A nanobody against an IrrE N-terminal-like domain

The target was an IrrE N-terminal-like domain-containing protein from the Parcubacteria group, possibly just one domain of it.

Target sequence: MEEINEKARIGASRNLARDLIKKCKIKEIPISLRVIITYLQSTHNLGVYSSVNFSDKLSGILVTIEDETGTKRRDEIHYNENHNWHRKRFSIAHEIGHLLFNTSCGESRFDLYNSKSPNETEANQFASELLMPLSFLKTDFKKGKINIKDLAWKYIVSEEAMGWKIASTNLLGKI

The binder was a nanobody of 113 residues, with the starting sequence: QVQLQESGGGLVQAGGSLRLSCAASGNISSTRYMGWYRQAPGKEREFVAAIIKGVGTSYADSVKGRFTISRDNAKNTVYLQMNSLKPEDTAVYYCASGSLRYWGQGTQVTVSS

Predicted structure:
Amino acid sequence: MEEINEKARIGASRNLARDLIKKCKIKEIPISLRVIITYLQSTHNLGVYSSVNFSDKLSGILVTIEDETGTKRRDEIHYNENHNWHRKRFSIAHEIGHLLFNTSCGESRFDLYNSKSPNETEANQFASELLMPLSFLKTDFKKGKINIKDLAWKYIVSEEAMGWKIASTNLLGKI
Amino acid sequence: QVQLQESGGGLVQAGGSLRLSCAASGNISSTRYMGWYRQAPGKEREFVAAIIKGVGTSYADSVKGRFTISRDNAKNTVYLQMNSLKPEDTAVYYCASGSLRYWGQGTQVTVSS
């Protein structure tokens, strides 16, 4: 029952990223996480903080706590300060995925140790679509801009992440 | 249910140091996240620092390089070492557990110029 619904949740994760980009009125690459965080802060009690002495095995964490009234939710994203730009951006986007799904479910507070869990897969798909929106990539491909190194530079993601995005969406076969 | 008890506040001159403590007791399984927040009169409570067991430590930009959070797991006690204190650090400092809505009673820190 639960695994049948996870394929639908992967599609929902990508659609949620697309909807967020639309609601933030983002029309340019690279995607600005500052704009997205500011938008989310209008409806969420959300803090985003860099962390030092972070475990090298972890990129980030979403912490959910009640505020001082005990009736409202506060969420905090903590990400590894020692990682490079591309990893920091992906870590923040990944935890925004958890924020949005946790808000609808309200149950998970820590998602640290299972990078292959269904929740981690959904958050990874959200982050990938948020940072590398398919519609923007299709536009670049139609203009002949298909070099992975150049696209990774433009989108501020790793070459590996861009390569996987292009392969998983079969963009080269659809030109 | 976890109980949190802060201590170590007081009056200090600008440039001075204080060390706050937060002792946790009761259901300590809920203390994986331990954080410090502060609230000045007429202002919203704001994040200061957090330590997350097995993960790392985080700081608000306004205190980075001056404050250090640490934890003694044997004592279930979290510390906030506050150096180079400024008048704007004057506030009531609260300790909080992340997965439950337990706050300490607060400890007053007053930094005089």

Numbering ran sequentially along each chain, without an antibody scheme. The site comprised the target's strand residues Tyr49 to Val52, Ile61, Val63 to Glu66, Arg74, Glu76 and His78, and loop residues including Asn53, Phe54, Leu58 and Asp67 to Gly70. All structures and binding effects described here were computed, not measured.

The first step was S58A, in the binder's CDR2, where Ser58 hydrogen-bonded to the target's Ser51 and His78. With this variant, binding was expected to fall far below that of the starting design, which remained the running best. The complex could not be modelled reliably. Alanine is serine without its hydroxyl, so those hydrogen bonds probably helped anchor the binder.

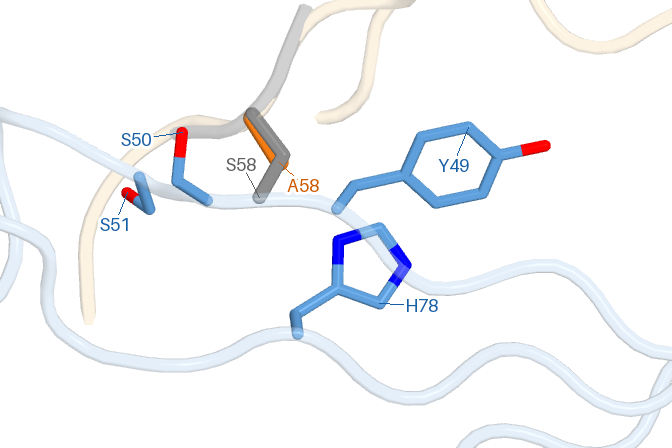
S58A beside the target's Ser51 and His78, with the old side chain gray, the new one orange and target residues blue. These views use one predicted model apiece and draw its polar contacts as dashes; some don't hold up in repeat predictions, and the text doesn't count them.

T57A changed the neighbouring binder residue, whose backbone hydrogen-bonded to the target's Ser51 and Val52. What it did was boost predicted binding, and the variant became the running best. Ala57 made the same bonds, which need no particular side chain. The threonine side chain seemed dispensable, although the contacts did not explain the gain.

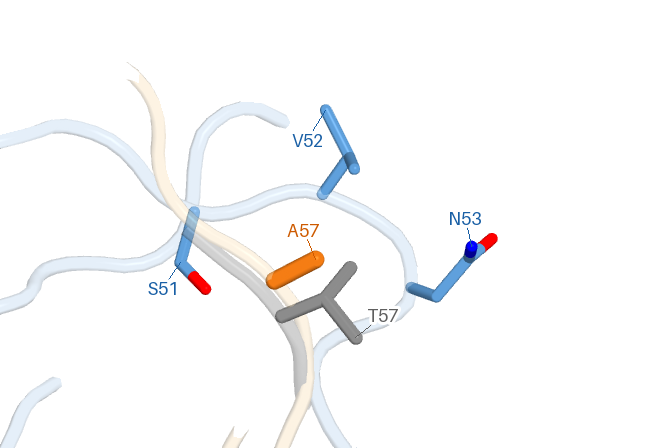
T57A with the target's Ser51, Val52 and Asn53.

Next came G56L+S58H. The binder's Gly56 grazed the target from Ser51 to Phe54, while Ser58 bonded to the target's Ser51 and His78. The predicted outcome was a steep decline, with no dependable placement of the binder. Both mutations added bulk near the paired backbones, and either could have crowded them.

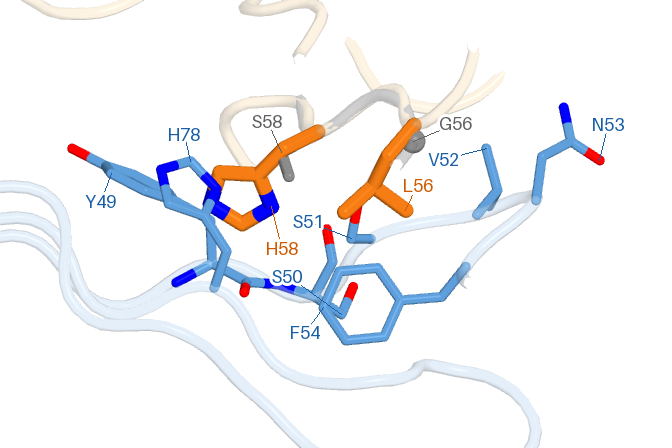
G56L+S58H laid onto the earlier design's pose, near the target's Tyr49 to Phe54 and His78.

The binder was then altered by K53F, at a CDR2 lysine with no lasting hold on the target. Its modelled grip was thereby loosened, and the mutation was set aside. Phe53 found no steady partner either, so the contacts offered no explanation.

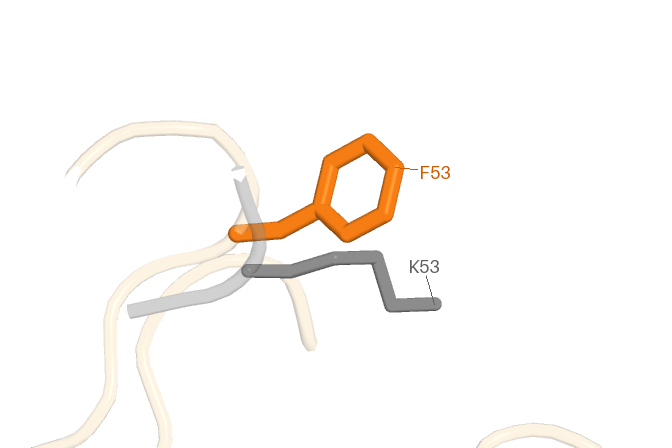
K53F, with no target residue close enough to be drawn.

Y59E replaced a binder tyrosine that lightly brushed the target's Tyr49, Ser50 and Val52. The change sharply decreased predicted affinity and left the binding geometry uncertain. Such faint contacts hardly accounted for so large a loss. The ring may have supported CDR2 itself, or a negative charge may have been unwelcome there.

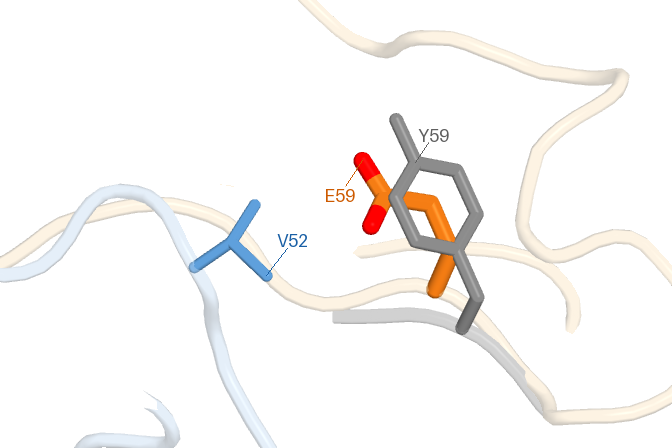
Y59E near the target's Val52.

In CDR3, L100G removed a side chain that lay against the target's Ile65 and Arg74, at a position whose backbone bonded to that of the target's Glu66. Binding was expected to increase, and this variant became the running best, with T57A retained. Gly100 only skimmed Glu66, but the binder's framework gained contacts: Arg45 formed a salt bridge with the target's Glu68, and Trp103 rested on Glu68 and hydrogen-bonded to the backbone of Glu66. A small, flexible residue may have let the framework settle against this acidic stretch.

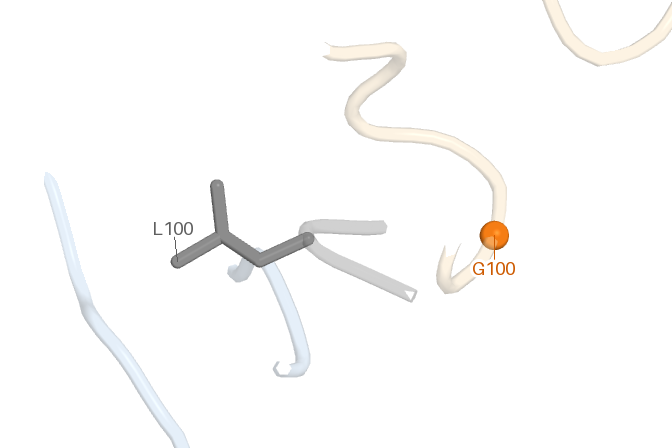
L100G, with the old binder laid onto the new pose and no target residue close enough to be drawn.

The following step was V55I+R101Y. The binder's Val55 touched the target's Phe54 and Ile61 and shared a backbone hydrogen bond with the target's Ser55. Its Arg101 lay along the target's Glu66, Glu68 and Gly70, forming a salt bridge with Glu66. Together the mutations greatly reduced predicted binding. Ile55 touched the target's Phe54 and Leu58 without the backbone bond, Tyr101 met the target's Glu66, Asp67 and Lys72, and the recently gained Arg45 and Trp103 contacts vanished. Losing a positive charge beside the glutamates was a plausible cause, but neither mutation was tested alone.

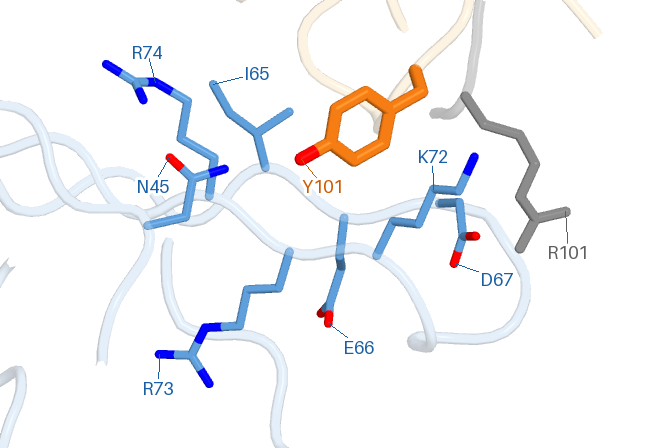
R101Y among the target's Glu66, Asp67 and Lys72, with the old binder laid onto the new pose.

V55T exchanged the same binder valine, next to the target's Phe54 and Ile61, for a polar residue of similar shape. The computed outcome was a decline, so the running best stood. Thr55 shifted its backbone bond from the target's Ser55 to Phe54 and touched the target's Phe54, Leu58 and Phe110. In this arrangement, a hydroxyl may have sat poorly among hydrophobic neighbours.

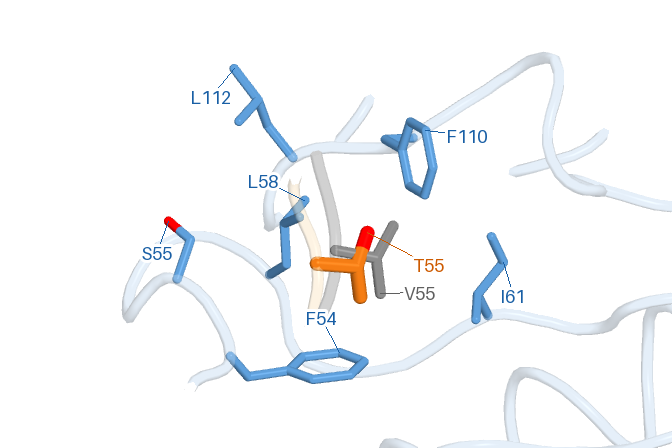
V55T among the target's Phe54, Ser55, Leu58, Ile61 and Phe110.

S58T added a methyl group to the binder serine that bonded to the target's Ser51 and His78. The predicted grip was loosened severely, and no trustworthy complex emerged. Since threonine retains a hydroxyl, that group alone was evidently insufficient. The position probably had little room for a branch.

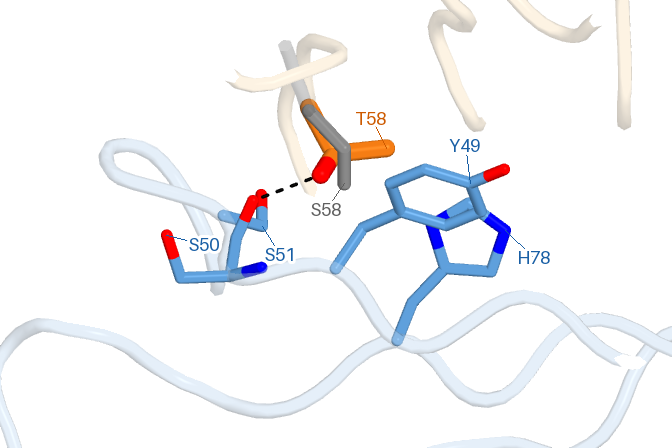
S58T beside the target's Ser50, Ser51 and His78.

Y33L+S58N paired another replacement of Ser58 with one in CDR1, where the binder's Tyr33 lay on the target's Val63, Ile65 and Glu76 and hydrogen-bonded to Glu76. The pair lowered predicted affinity drastically, and the binder could not be placed with confidence. Leucine cannot supply tyrosine's hydrogen bond, and asparagine is larger than serine, so either might have been responsible.

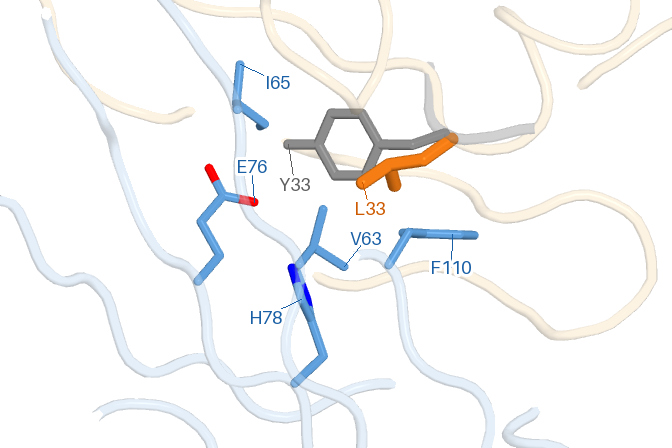
Y33L laid onto the earlier design's pose, near the target's Val63, Ile65 and Glu76.

Y33R changed only that binder tyrosine, with its ring on the target's Val63 and Ile65 and its bond to Glu76. Binding was expected to drop far below the running best, and the model gave no reliable arrangement. Arginine could in principle pair with Glu76, but a flexible, charged chain was probably a poor substitute for a ring on the hydrophobic patch.

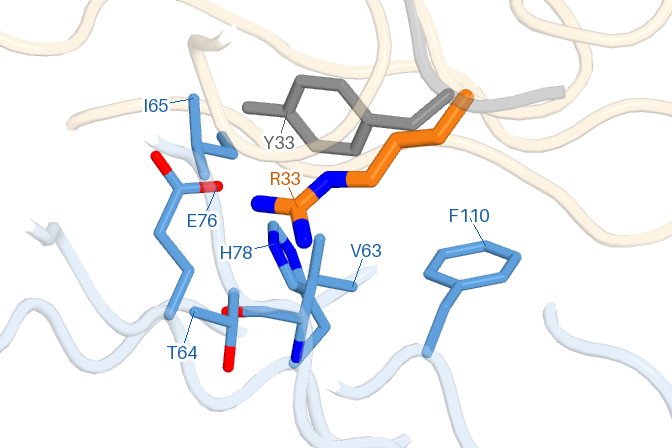
Y33R laid onto the earlier design's pose, near the target's Val63, Ile65, Glu76 and His78.

A57T+S58F restored threonine where the binder's Ala57 made a backbone bond to the target's Val52, and put a ring in place of Ser58, the partner of the target's Ser51 and His78. The effect was to cut predicted binding heavily, leaving no credible complex. Thr57 had been compatible with a modelled interface at the start, so the bulky, nonpolar Phe58 was the likelier cause.

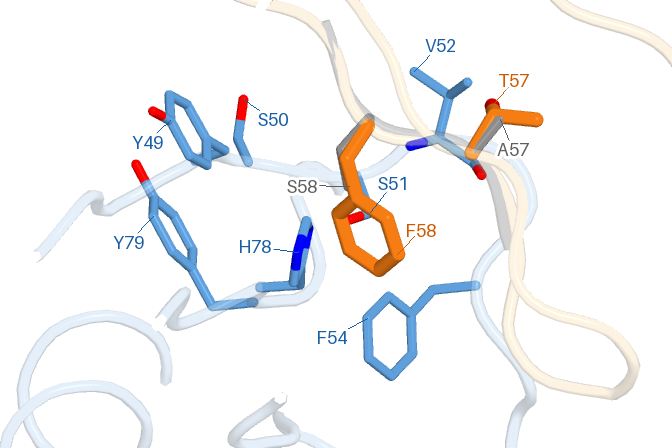
A57T+S58F laid onto the earlier design's pose, near the target's Ser51, Val52 and His78.

In S58A+G100L, the binder lost its serine hydroxyl at the target's Ser51 and His78, and leucine returned where Gly100 had skimmed the target's Glu66. The predicted outcome was a large decline, with the binder's position unresolved. This agreed with the earlier results for Ala58 and Leu100, each disfavored separately.

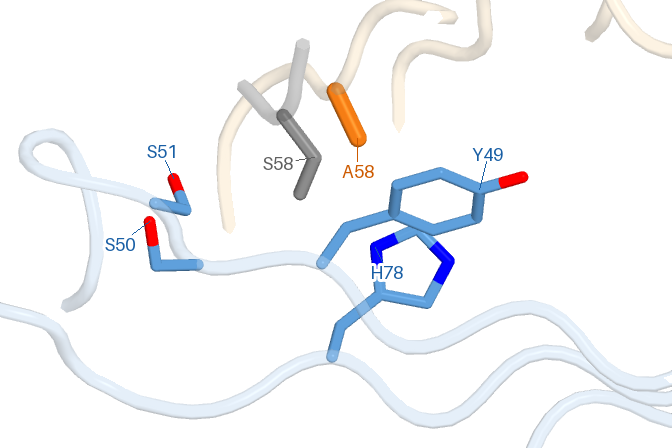
S58A with the target's Tyr49, Ser50, Ser51 and His78.

The binder was next altered by S58E, which offered a carboxylate to the serine's target partners, Ser51 and His78. Its computed grip was greatly weakened, and no convincing fit was found. Glutamate can accept hydrogen bonds, but it was probably too long to make them here.

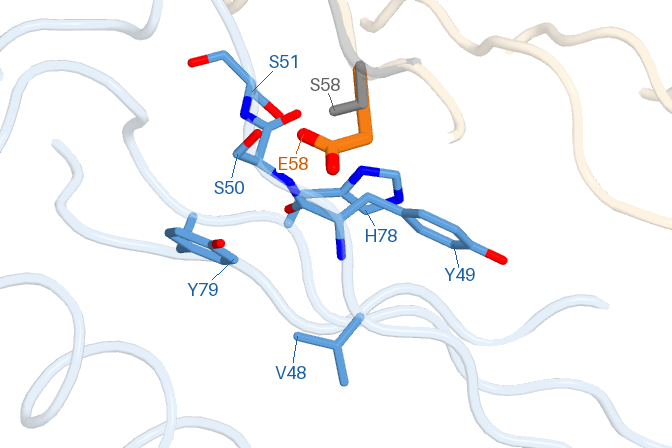
S58E laid onto the earlier design's pose, near the target's Tyr49, Ser51 and His78.

S58Q presented a neutral amide to those same target residues in place of the serine. It decreased predicted affinity steeply, again without a dependable structure. As glutamine resembles glutamate in length but has no charge, size seemed a better explanation than charge for both results.

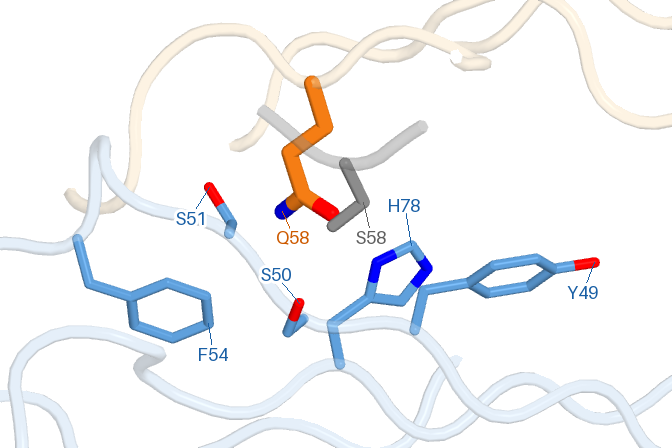
S58Q near the target's Ser51, Phe54 and His78.

G54D+S58A placed an acid at the binder's Gly54, which lightly touched the target's Ser55 and Leu58, and removed the Ser58 hydroxyl from the target's Ser51 and His78. Binding was expected to decrease greatly, and the complex could not be defined. S58A alone had done as much, so little could be learned about Asp54.

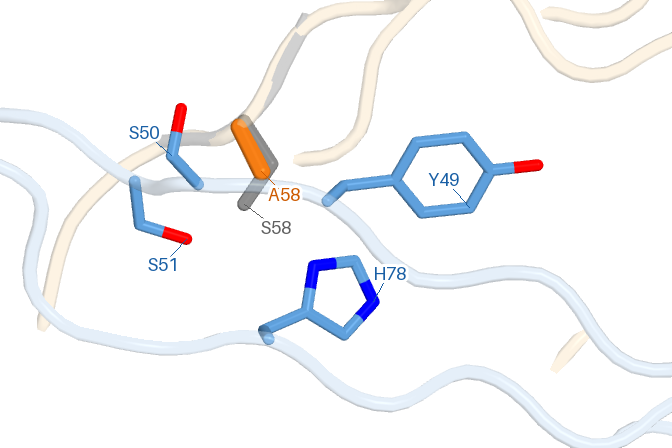
S58A laid onto the earlier design's pose, beside the target's Ser51 and His78.

K53F+V55T changed the binder's Lys53, which had no steady target contact, and its Val55, which touched the target's Phe54 and Ile61 and bonded to the backbone of the target's Ser55. The pair boosted predicted binding and became the running best, although each mutation had been unfavorable alone. Phe53 now lay against the target's Leu58, and Thr55 hydrogen-bonded to the backbone of the target's Asn53. The binder's Ile52 gained contact with the target's Phe54 and Ile61, while its Lys64 lost a hydrogen bond to the target's Ser50. CDR2 had apparently reseated, giving threonine a polar partner and leaving the hydrophobic patch to Ile52 and Phe53.

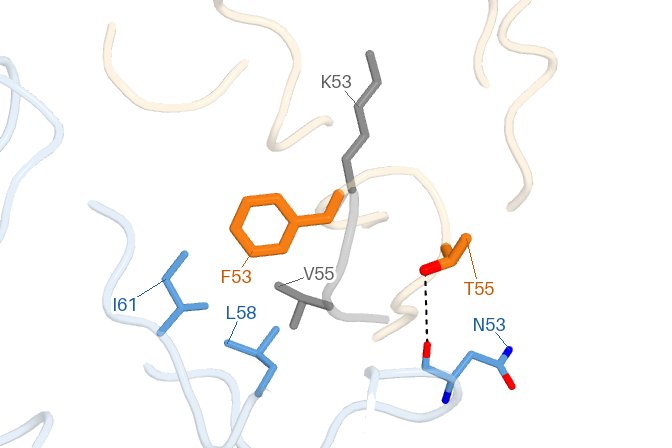
K53F+V55T near the target's Asn53, Leu58 and Ile61, with the old binder laid onto the new pose.

That design, K53F+V55T+T57A+L100G relative to the start, was the best overall. Its interface was modelled with confidence, and it was predicted to bind far better than the starting nanobody.

Final sequence: QVQLQESGGGLVQAGGSLRLSCAASGNISSTRYMGWYRQAPGKEREFVAAIIFGTGASYADSVKGRFTISRDNAKNTVYLQMNSLKPEDTAVYYCASGSGRYWGQGTQVTVSS

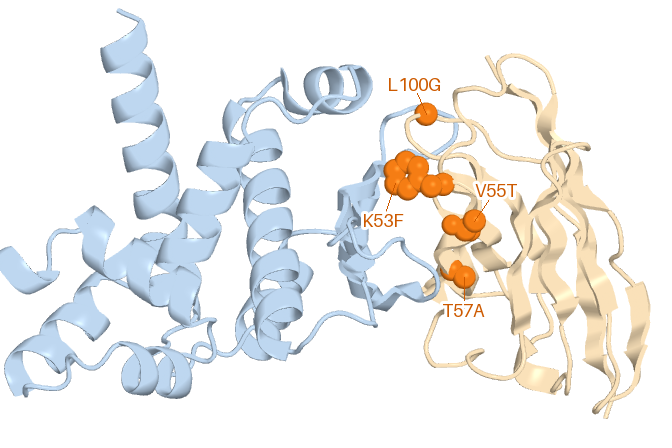
The final complex, with the target pale blue, the binder pale orange and the side chains that differ from the start as orange spheres.

Against this target, the predictions favored above all a serine at binder position 58, bonded to the target's Ser51 and His78. Every variant that replaced it fared far worse. They also favored Tyr33, which covered the target's Val63 and Ile65 and, like the binder's Tyr37, bonded to the target's Glu76. Nearby, the binder's Phe47 lay against the target's Tyr49 and His78. Elsewhere in CDR2, the preference was for a small Ala57 with its backbone paired to the target's Val52, and for hydrophobic Ile52 and Phe53 on the target's Phe54, Leu58 and Ile61, with Phe53 and Thr55 introduced together.

At the target's acidic Glu66 and Glu68, the favored design offered the positive charges of Arg101 and Arg45, the ring of Trp103 and no side chain at position 100. The changes to avoid were any substitution at binder position 58, arginine at 33, glutamate at 59, a return to leucine at 100 and, less certainly, loss of the charge at 101.